# Substitutions in a minibinder against a Bacillota phosphocarrier protein

The surface covered by the binder on the phosphocarrier protein from Bacillota was mostly helical, with a patch of leucines beside a group of charged side chains. Single changes were made to the 94-residue minibinder, and each variant was compared with the incumbent, the best design up to that point. All structures and binding effects described here were predicted, and none was measured.

Target sequence: MVKEKVLVKNPIGVHLRPAGDIAEAAIKFKKCEVYLSCGGRTVNGKSLLSILSLGIKQNSEFEIICDGEDEETALKAILASLGSDL

Starting binder sequence: SKKYERQLKEATKYLKKVIAEKFATEPPEVAKKKVFEAIDELREKFGAPELSKKQEKEIDIMLDELIAAGYDERFIGQMAKDIAEIIAELAANN

Modelled complex:
């Protein structure tokens, strides 16, 4: 299991586009569980609906959690998918 | 299961069509209502119980994000699949 914290700088927060980028990157890793955690809530990081439900806002931190096959590659891919957008 | 996969595929296809058509032709709040009506139609067809308030809110938030982004075909497939998974899981657990 690997984790990384992300500080959200984007004024709109984790809106449709970054949420979609996370989910699209995460679904490529079929044998790796991907979770997002924010404010004591943890959701499926492969689900656009679930990511949006976290309501992650500017100046918040959230955690990307990858657990399974190729978990380090999965974490790197998800972080790369975000680039500078957050 | 074959039943879950069939229901998931059918619901995804139908919801994708409804989201694409209604958000292209209707005012946003009417389009959202039509999506929830389509969800009710699928639940009744599959014998699934009602959505929880939490599930309704999650779907409502996602549709509001689609409205705010200004209709984007990139996400409609994934939105339809996420909603369809809720319905198929409810049907499987009933």
């Amino acid at each position: 299991m690997v984790k990384e914290k992300v500080l959200v700088k984007n004024p709109i927060g984790v809106h449709l586009r970054p949420a979609g980028d996370i989910a699209e990157a995460a679904i490529k890793f079929k044998k790796c569980e991907v979770y997002l955690s924010c404010g004591g809530r943890t959701v499926n990081g492969k689900s656009l609906l679930s990511i949006l439900s976290l309501g992650i806002k500017q100046n918040s931190e959230f955690e990307i959690i990858c657990d399974g096959e190729d978990e380090e590659t999965a974490l790197k891919a998800i972080l790369a998918s975000l680039g500078s957008d957050l | 299961s074959k039943k879950y996969e069939r229901q998931l595929k059918e619901a995804t296809k139908y919801l994708k069509k409804v989201i694409a058509e209604k958000f292209a032709t209707e005012p946003p709040e009417v389009a959202k209502k039509k999506v929830f009506e389509a969800i009710d139609e699928l639940r009744e067809k599959f014998g699934a119980p009602e959505l929880s308030k939490k599930q309704e809110k999650e779907i409502d938030i996602m549709l509001d994000e689609l409205i705010a982004a200004g209709y984007d075909e990139r996400f409609i497939g994934q939105m339809a699949k996420d909603i369809a998974e809720i319905i198929a899981e409810l049907a499987a657990n009933n």

In the starting model, binder helices 3 and 4 lay across target L16, L48, L49 and L52. The beginning of helix 4 and the preceding loop faced target R17, D21 and E24. Below, target residues are always labelled as such, and all others belong to the binder.

## The leucine patch and its charged border

I61H, in helix 3, was favored by the calculation and became the incumbent. Histidine rested against target L52, as isoleucine had, while M62 gained contact with target L48 and D82 with target S47. A partly polar ring may suit the edge of a hydrophobic patch, although the retained contact alone did not explain the improvement.

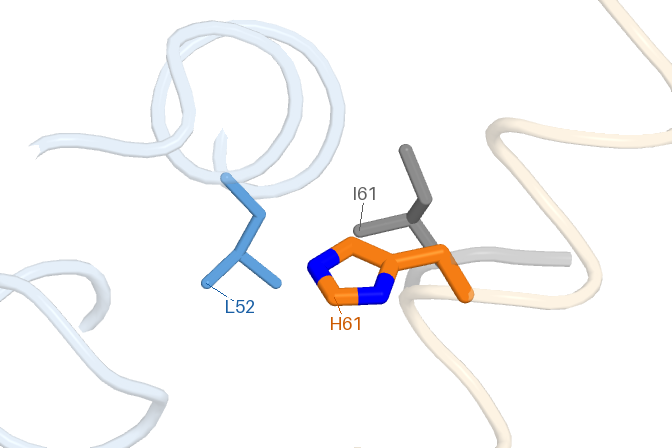
I61H beside target L52, with the old side chain in gray, the new one in orange and the target in blue. In every panel, a dashed line is a polar contact in that particular model; a bond that most other predictions lack is treated as absent in the text.

The calculation disfavored R74S, in helix 4. Arginine had formed salt bridges with target D21 and E24, despite lying near the positive charge of target R17. Serine made no persistent contact, and I59 also lost its contact with target L49. The two salt bridges apparently outweighed any repulsion between the arginines.

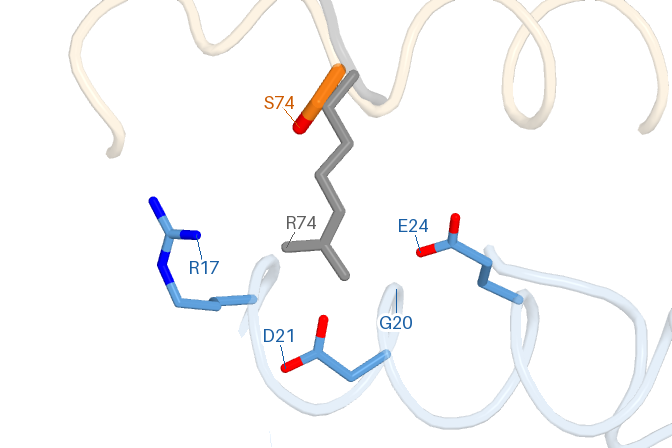
R74S with target R17, G20, D21 and E24.

E65S, in helix 3, was strongly disfavored. Glutamate had hydrogen-bonded to the backbone of target L16 and lain against target L52. The serine variant could not be placed reliably on the target, so its contacts were unknown. Serine can form hydrogen bonds, but was probably too short to reach the same backbone site.

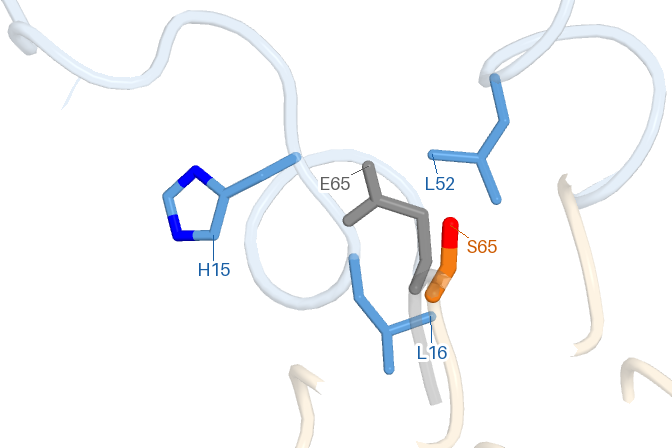
E65S laid onto the incumbent's pose, with target H15, L16 and L52.

A69D, farther along helix 3, was neither favored nor disfavored, and the incumbent stayed. Alanine had only grazed target L16, whereas aspartate packed against it and formed a salt bridge with target R17, as did D72. The cost of stripping water from the charged groups may have cancelled the benefit of pairing them.

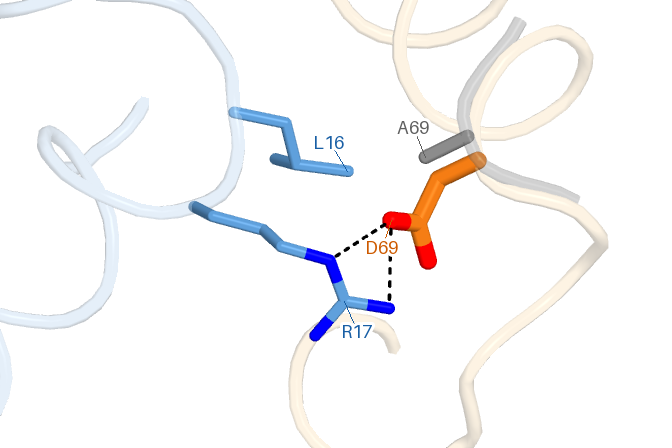
A69D with target L16 and R17.

I59F, also in helix 3, was disfavored by the calculation. Both side chains touched target L49, but with phenylalanine M62 lost contact with target L48 and I86 with target L49. The bulkier ring seemed to keep its own contact at the expense of the surrounding packing.

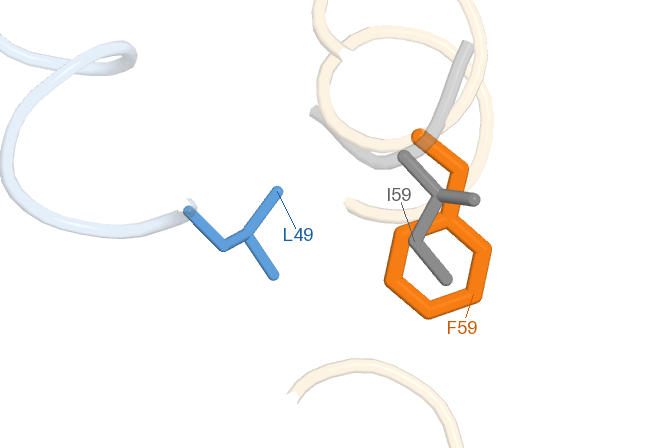
I59F beside target L49.

At the neighbouring position, the calculation strongly disfavored E58I. Glutamate had lain against target L49 and S53, and the variant yielded no dependable binding arrangement. Isoleucine removed the charge and introduced a branch next to the helix backbone, either of which might have been poorly tolerated. Proximity to a target leucine was evidently no guarantee that a hydrophobic residue would fit.

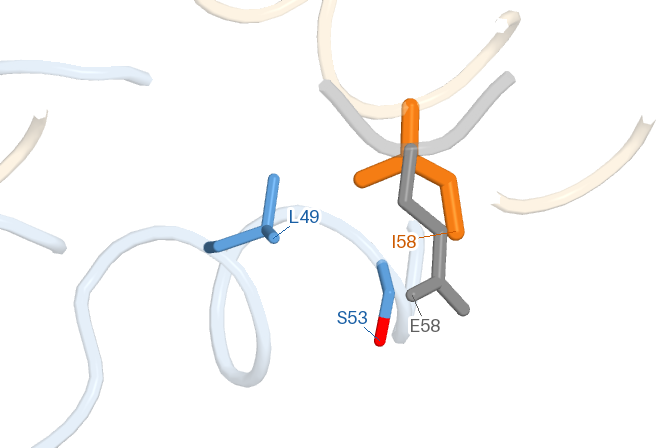
E58I with target L49 and S53.

## Helix 4 and the adjoining face of helix 3

F75Y, in helix 4, was disfavored. Tyrosine met target L16, R17 and G20 just as phenylalanine had, so the contacts did not account for the result. One possibility was that the added hydroxyl became partly buried without a hydrogen-bonding partner.

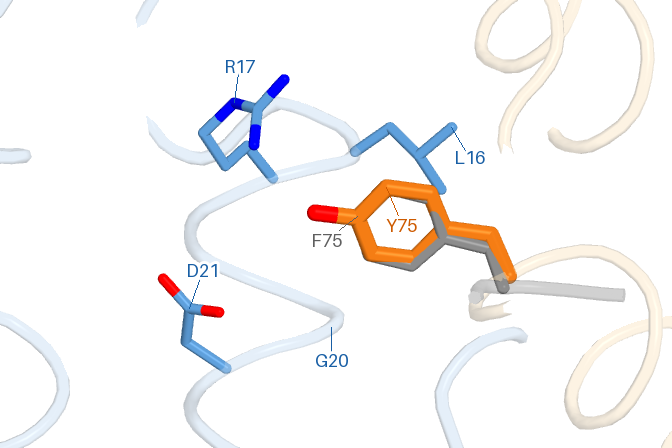
F75Y with target L16, R17, G20 and D21.

R74H was disfavored relative to the incumbent. Histidine touched target E24 but formed neither of arginine's salt bridges. Elsewhere, A69 gained contact with target L16 and I59 lost contact with target L49. Being shorter and mostly uncharged at neutral pH, histidine was presumably a poor partner for the two acidic side chains.

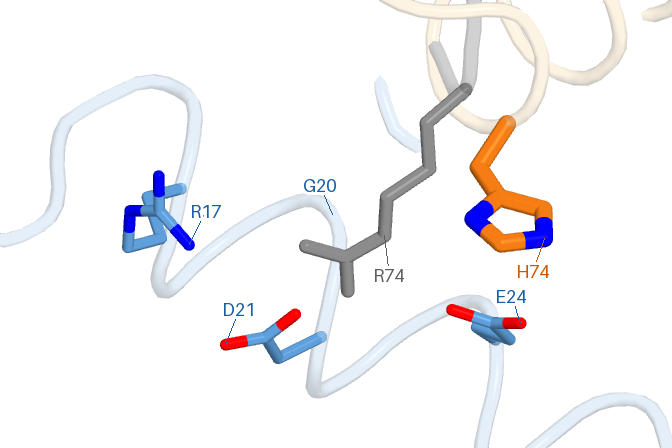
R74H with target R17, G20, D21 and E24.

The calculation strongly disfavored E65M. As with serine, no trustworthy placement emerged once the glutamate was removed. Methionine has comparable reach and could in principle lie against target L52, but it lacks a carboxylate to accept a hydrogen bond from the backbone of target L16. Together, the two variants suggested that this position needed both length and a strong acceptor.

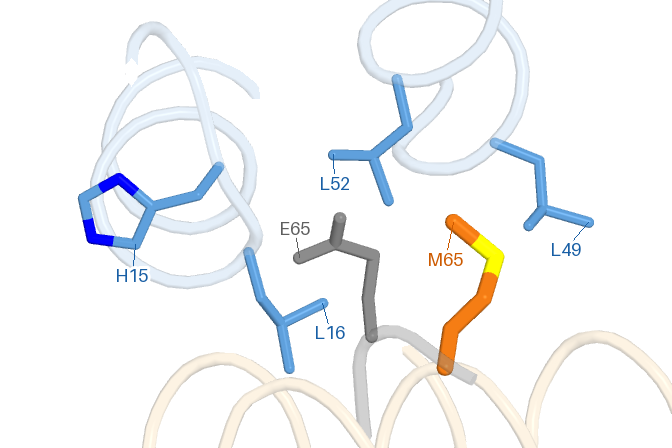
E65M with target H15, L16, L49 and L52.

E58D was favored, and the incumbent became E58D/I61H. Aspartate kept the contact with target S53 and gave up the one with target L49, so added packing did not explain the gain. Set beside E58I, the result suggested that a negative or polar group mattered more here than touching the leucine. The shorter side chain may also have had less flexibility to lose on binding.

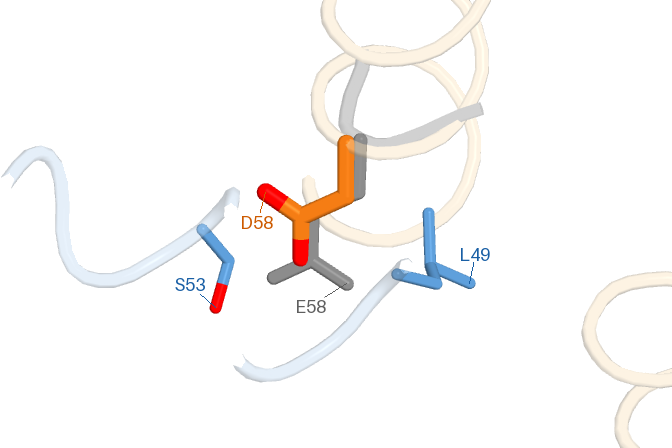
E58D with target L49 and S53.

Against this incumbent, R74M was disfavored. The salt bridges to target D21 and E24 disappeared, methionine found no lasting contact, and F75 no longer reached target L48. A long, flexible side chain without a positive charge appeared unable to stand in for arginine.

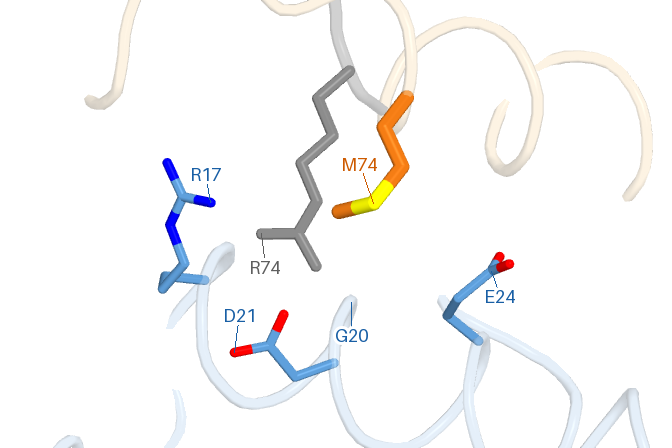
R74M with target R17, G20, D21 and E24.

## The periphery on helix 3

K53S made no appreciable difference to the calculation and was not carried forward. Neither lysine nor serine at binder position 53 engaged the target consistently, which fitted a site outside the interface where size and charge mattered little.

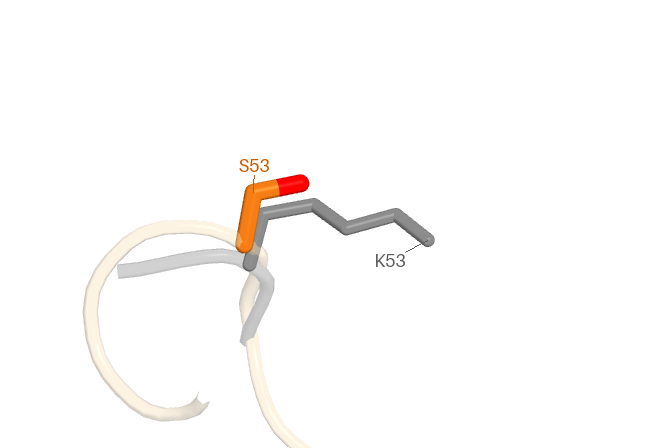
K53S on the binder, with no target residue near enough to be drawn.

## Contacts around target G20, E24 and L52

The calculation disfavored F75M. Phenylalanine had touched target L16, R17, G20 and L48, whereas methionine reached only target L16 and G20. New contacts from E65 to target L16 and from R74 to target E24 did not compensate. Because glycine has no side chain, target G20 probably offered a shallow surface better covered by a flat ring than by a narrow chain.

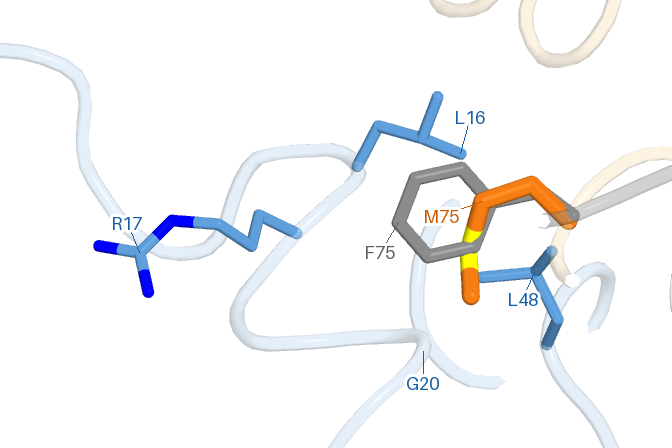
F75M with target L16, R17, G20 and L48.

R74A was strongly disfavored. Alanine lost the salt bridges to target D21 and E24 and made no stable contact in their place, consistent with a need for reach and positive charge. The contacts did not reveal why the penalty was larger than those for serine and methionine, which had also lost touch with the target.

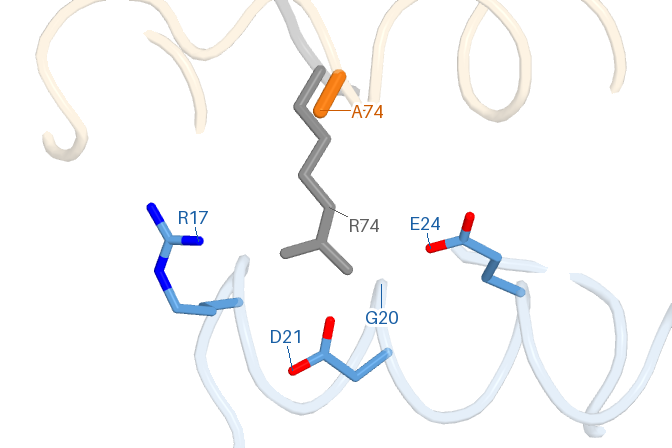
R74A with target R17, G20, D21 and E24.

H61M, in helix 3, was disfavored, and histidine was retained. Methionine still lay against target L52, but F75 lost its contact with target L48. Histidine had now been preferred to two hydrophobic residues that touched the same leucine, suggesting that its shape or polarity contributed something beyond that contact.

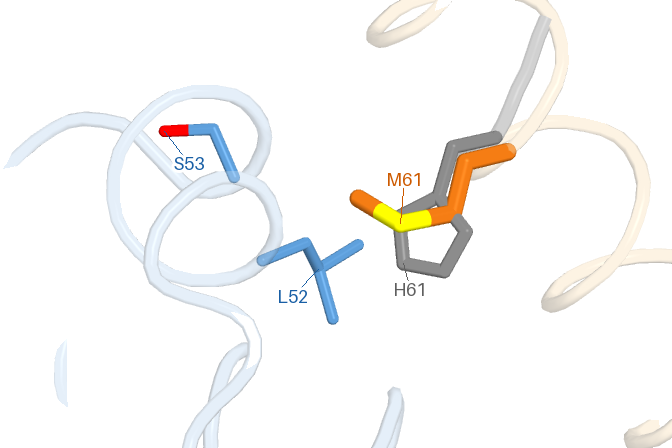
H61M with target L52 and S53.

F75V was strongly disfavored by the calculation. Valine kept the contact with target L16 but fell short of target R17, G20 and L48. Around it, R74 came against target G20, Q78 hydrogen-bonded to that glycine's backbone, and E65 traded packing against target H15 for target L16. These adjustments apparently could not replace the ring, and valine's low helix propensity may have added to the cost.

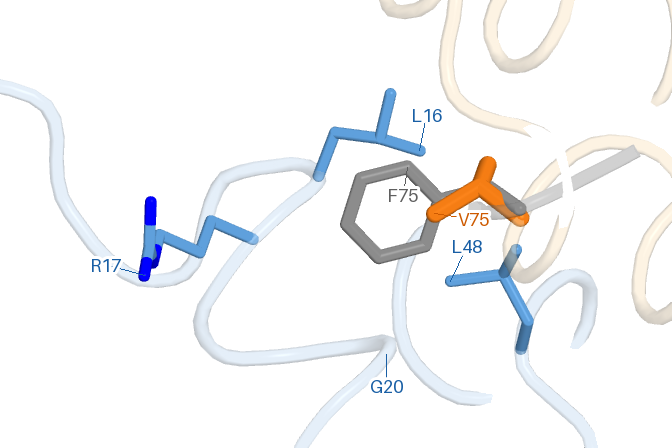
F75V with target L16, R17, G20 and L48.

For R74Y, the calculation disfavored the change. Tyrosine hydrogen-bonded to target D21 and leaned on target E24, while E65 gained packing against target L16 and F75 lost contact with target L48. Tyrosine thus reached both of arginine's partners, but its neutral interactions seemed to be worth less than the salt bridges.

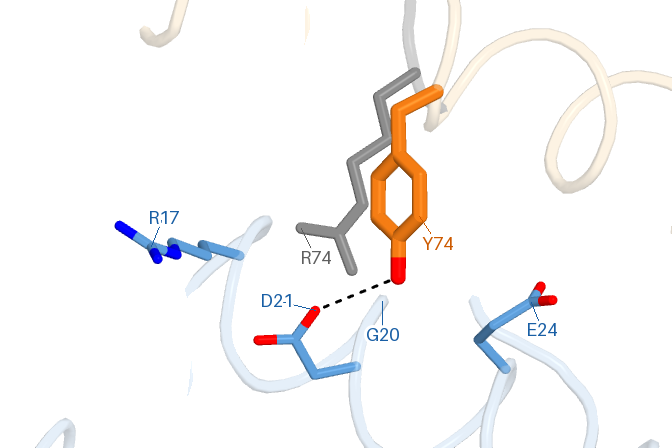
R74Y with target R17, G20, D21 and E24.

## Helix 3 opposite target L16

L66F was favored by the calculation and joined the incumbent. Leucine had only brushed target L16, whereas phenylalanine packed against it. E65 also gained packing there, although M79 lost its contacts with target L16 and L48. The larger ring probably filled space that leucine had left open, taking over part of the methionine's role.

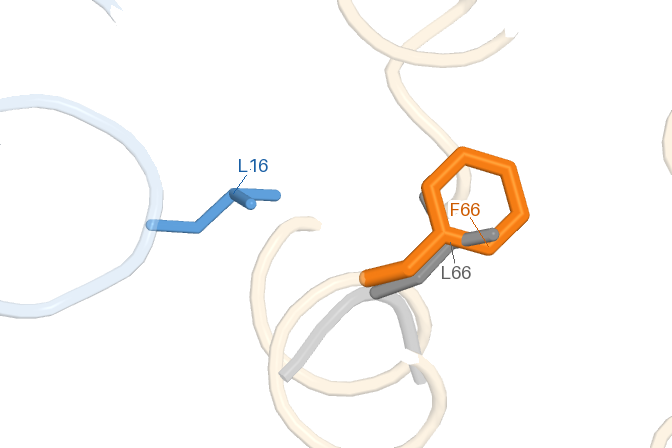
L66F beside target L16.

## The interface as a whole

The best design overall was E58D/I61H/L66F. It was strongly favored over the starting design, and its interface was predicted with confidence.

Final binder sequence: SKKYERQLKEATKYLKKVIAEKFATEPPEVAKKKVFEAIDELREKFGAPELSKKQEKDIDHMLDEFIAAGYDERFIGQMAKDIAEIIAELAANN

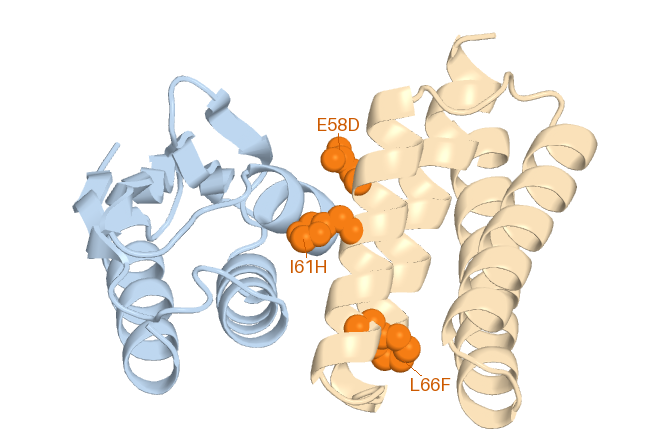
The final complex, with the target in pale blue, the binder in pale orange and the side chains of E58D/I61H/L66F as orange spheres.

The predictions favored a binder that covered the target's leucines closely and paired with the polar groups around them. In the final model, F66, A69 and F75 gathered around target L16, and M62 spanned target L48, L49 and L52. I59 and I86 met target L49, Q78 met target L48, and D82 hydrogen-bonded to the backbone of both leucines. Positions 62, 78, 82 and 86 were never varied, so their roles rested on modelled contacts alone.

Among the positions tested, the predictions favored glutamate at 65 for the backbone of target L16, arginine at 74 for target D21 and E24, and phenylalanine at 75 over target L16, R17 and G20. They also preferred a short acidic residue at 58, histidine at 61 and phenylalanine at 66. They weighed against removing the charge at 58, 65 or 74, replacing or hydroxylating the ring at 75, and placing a bulky ring at 59, while an extra salt bridge from position 69 brought no predicted advantage.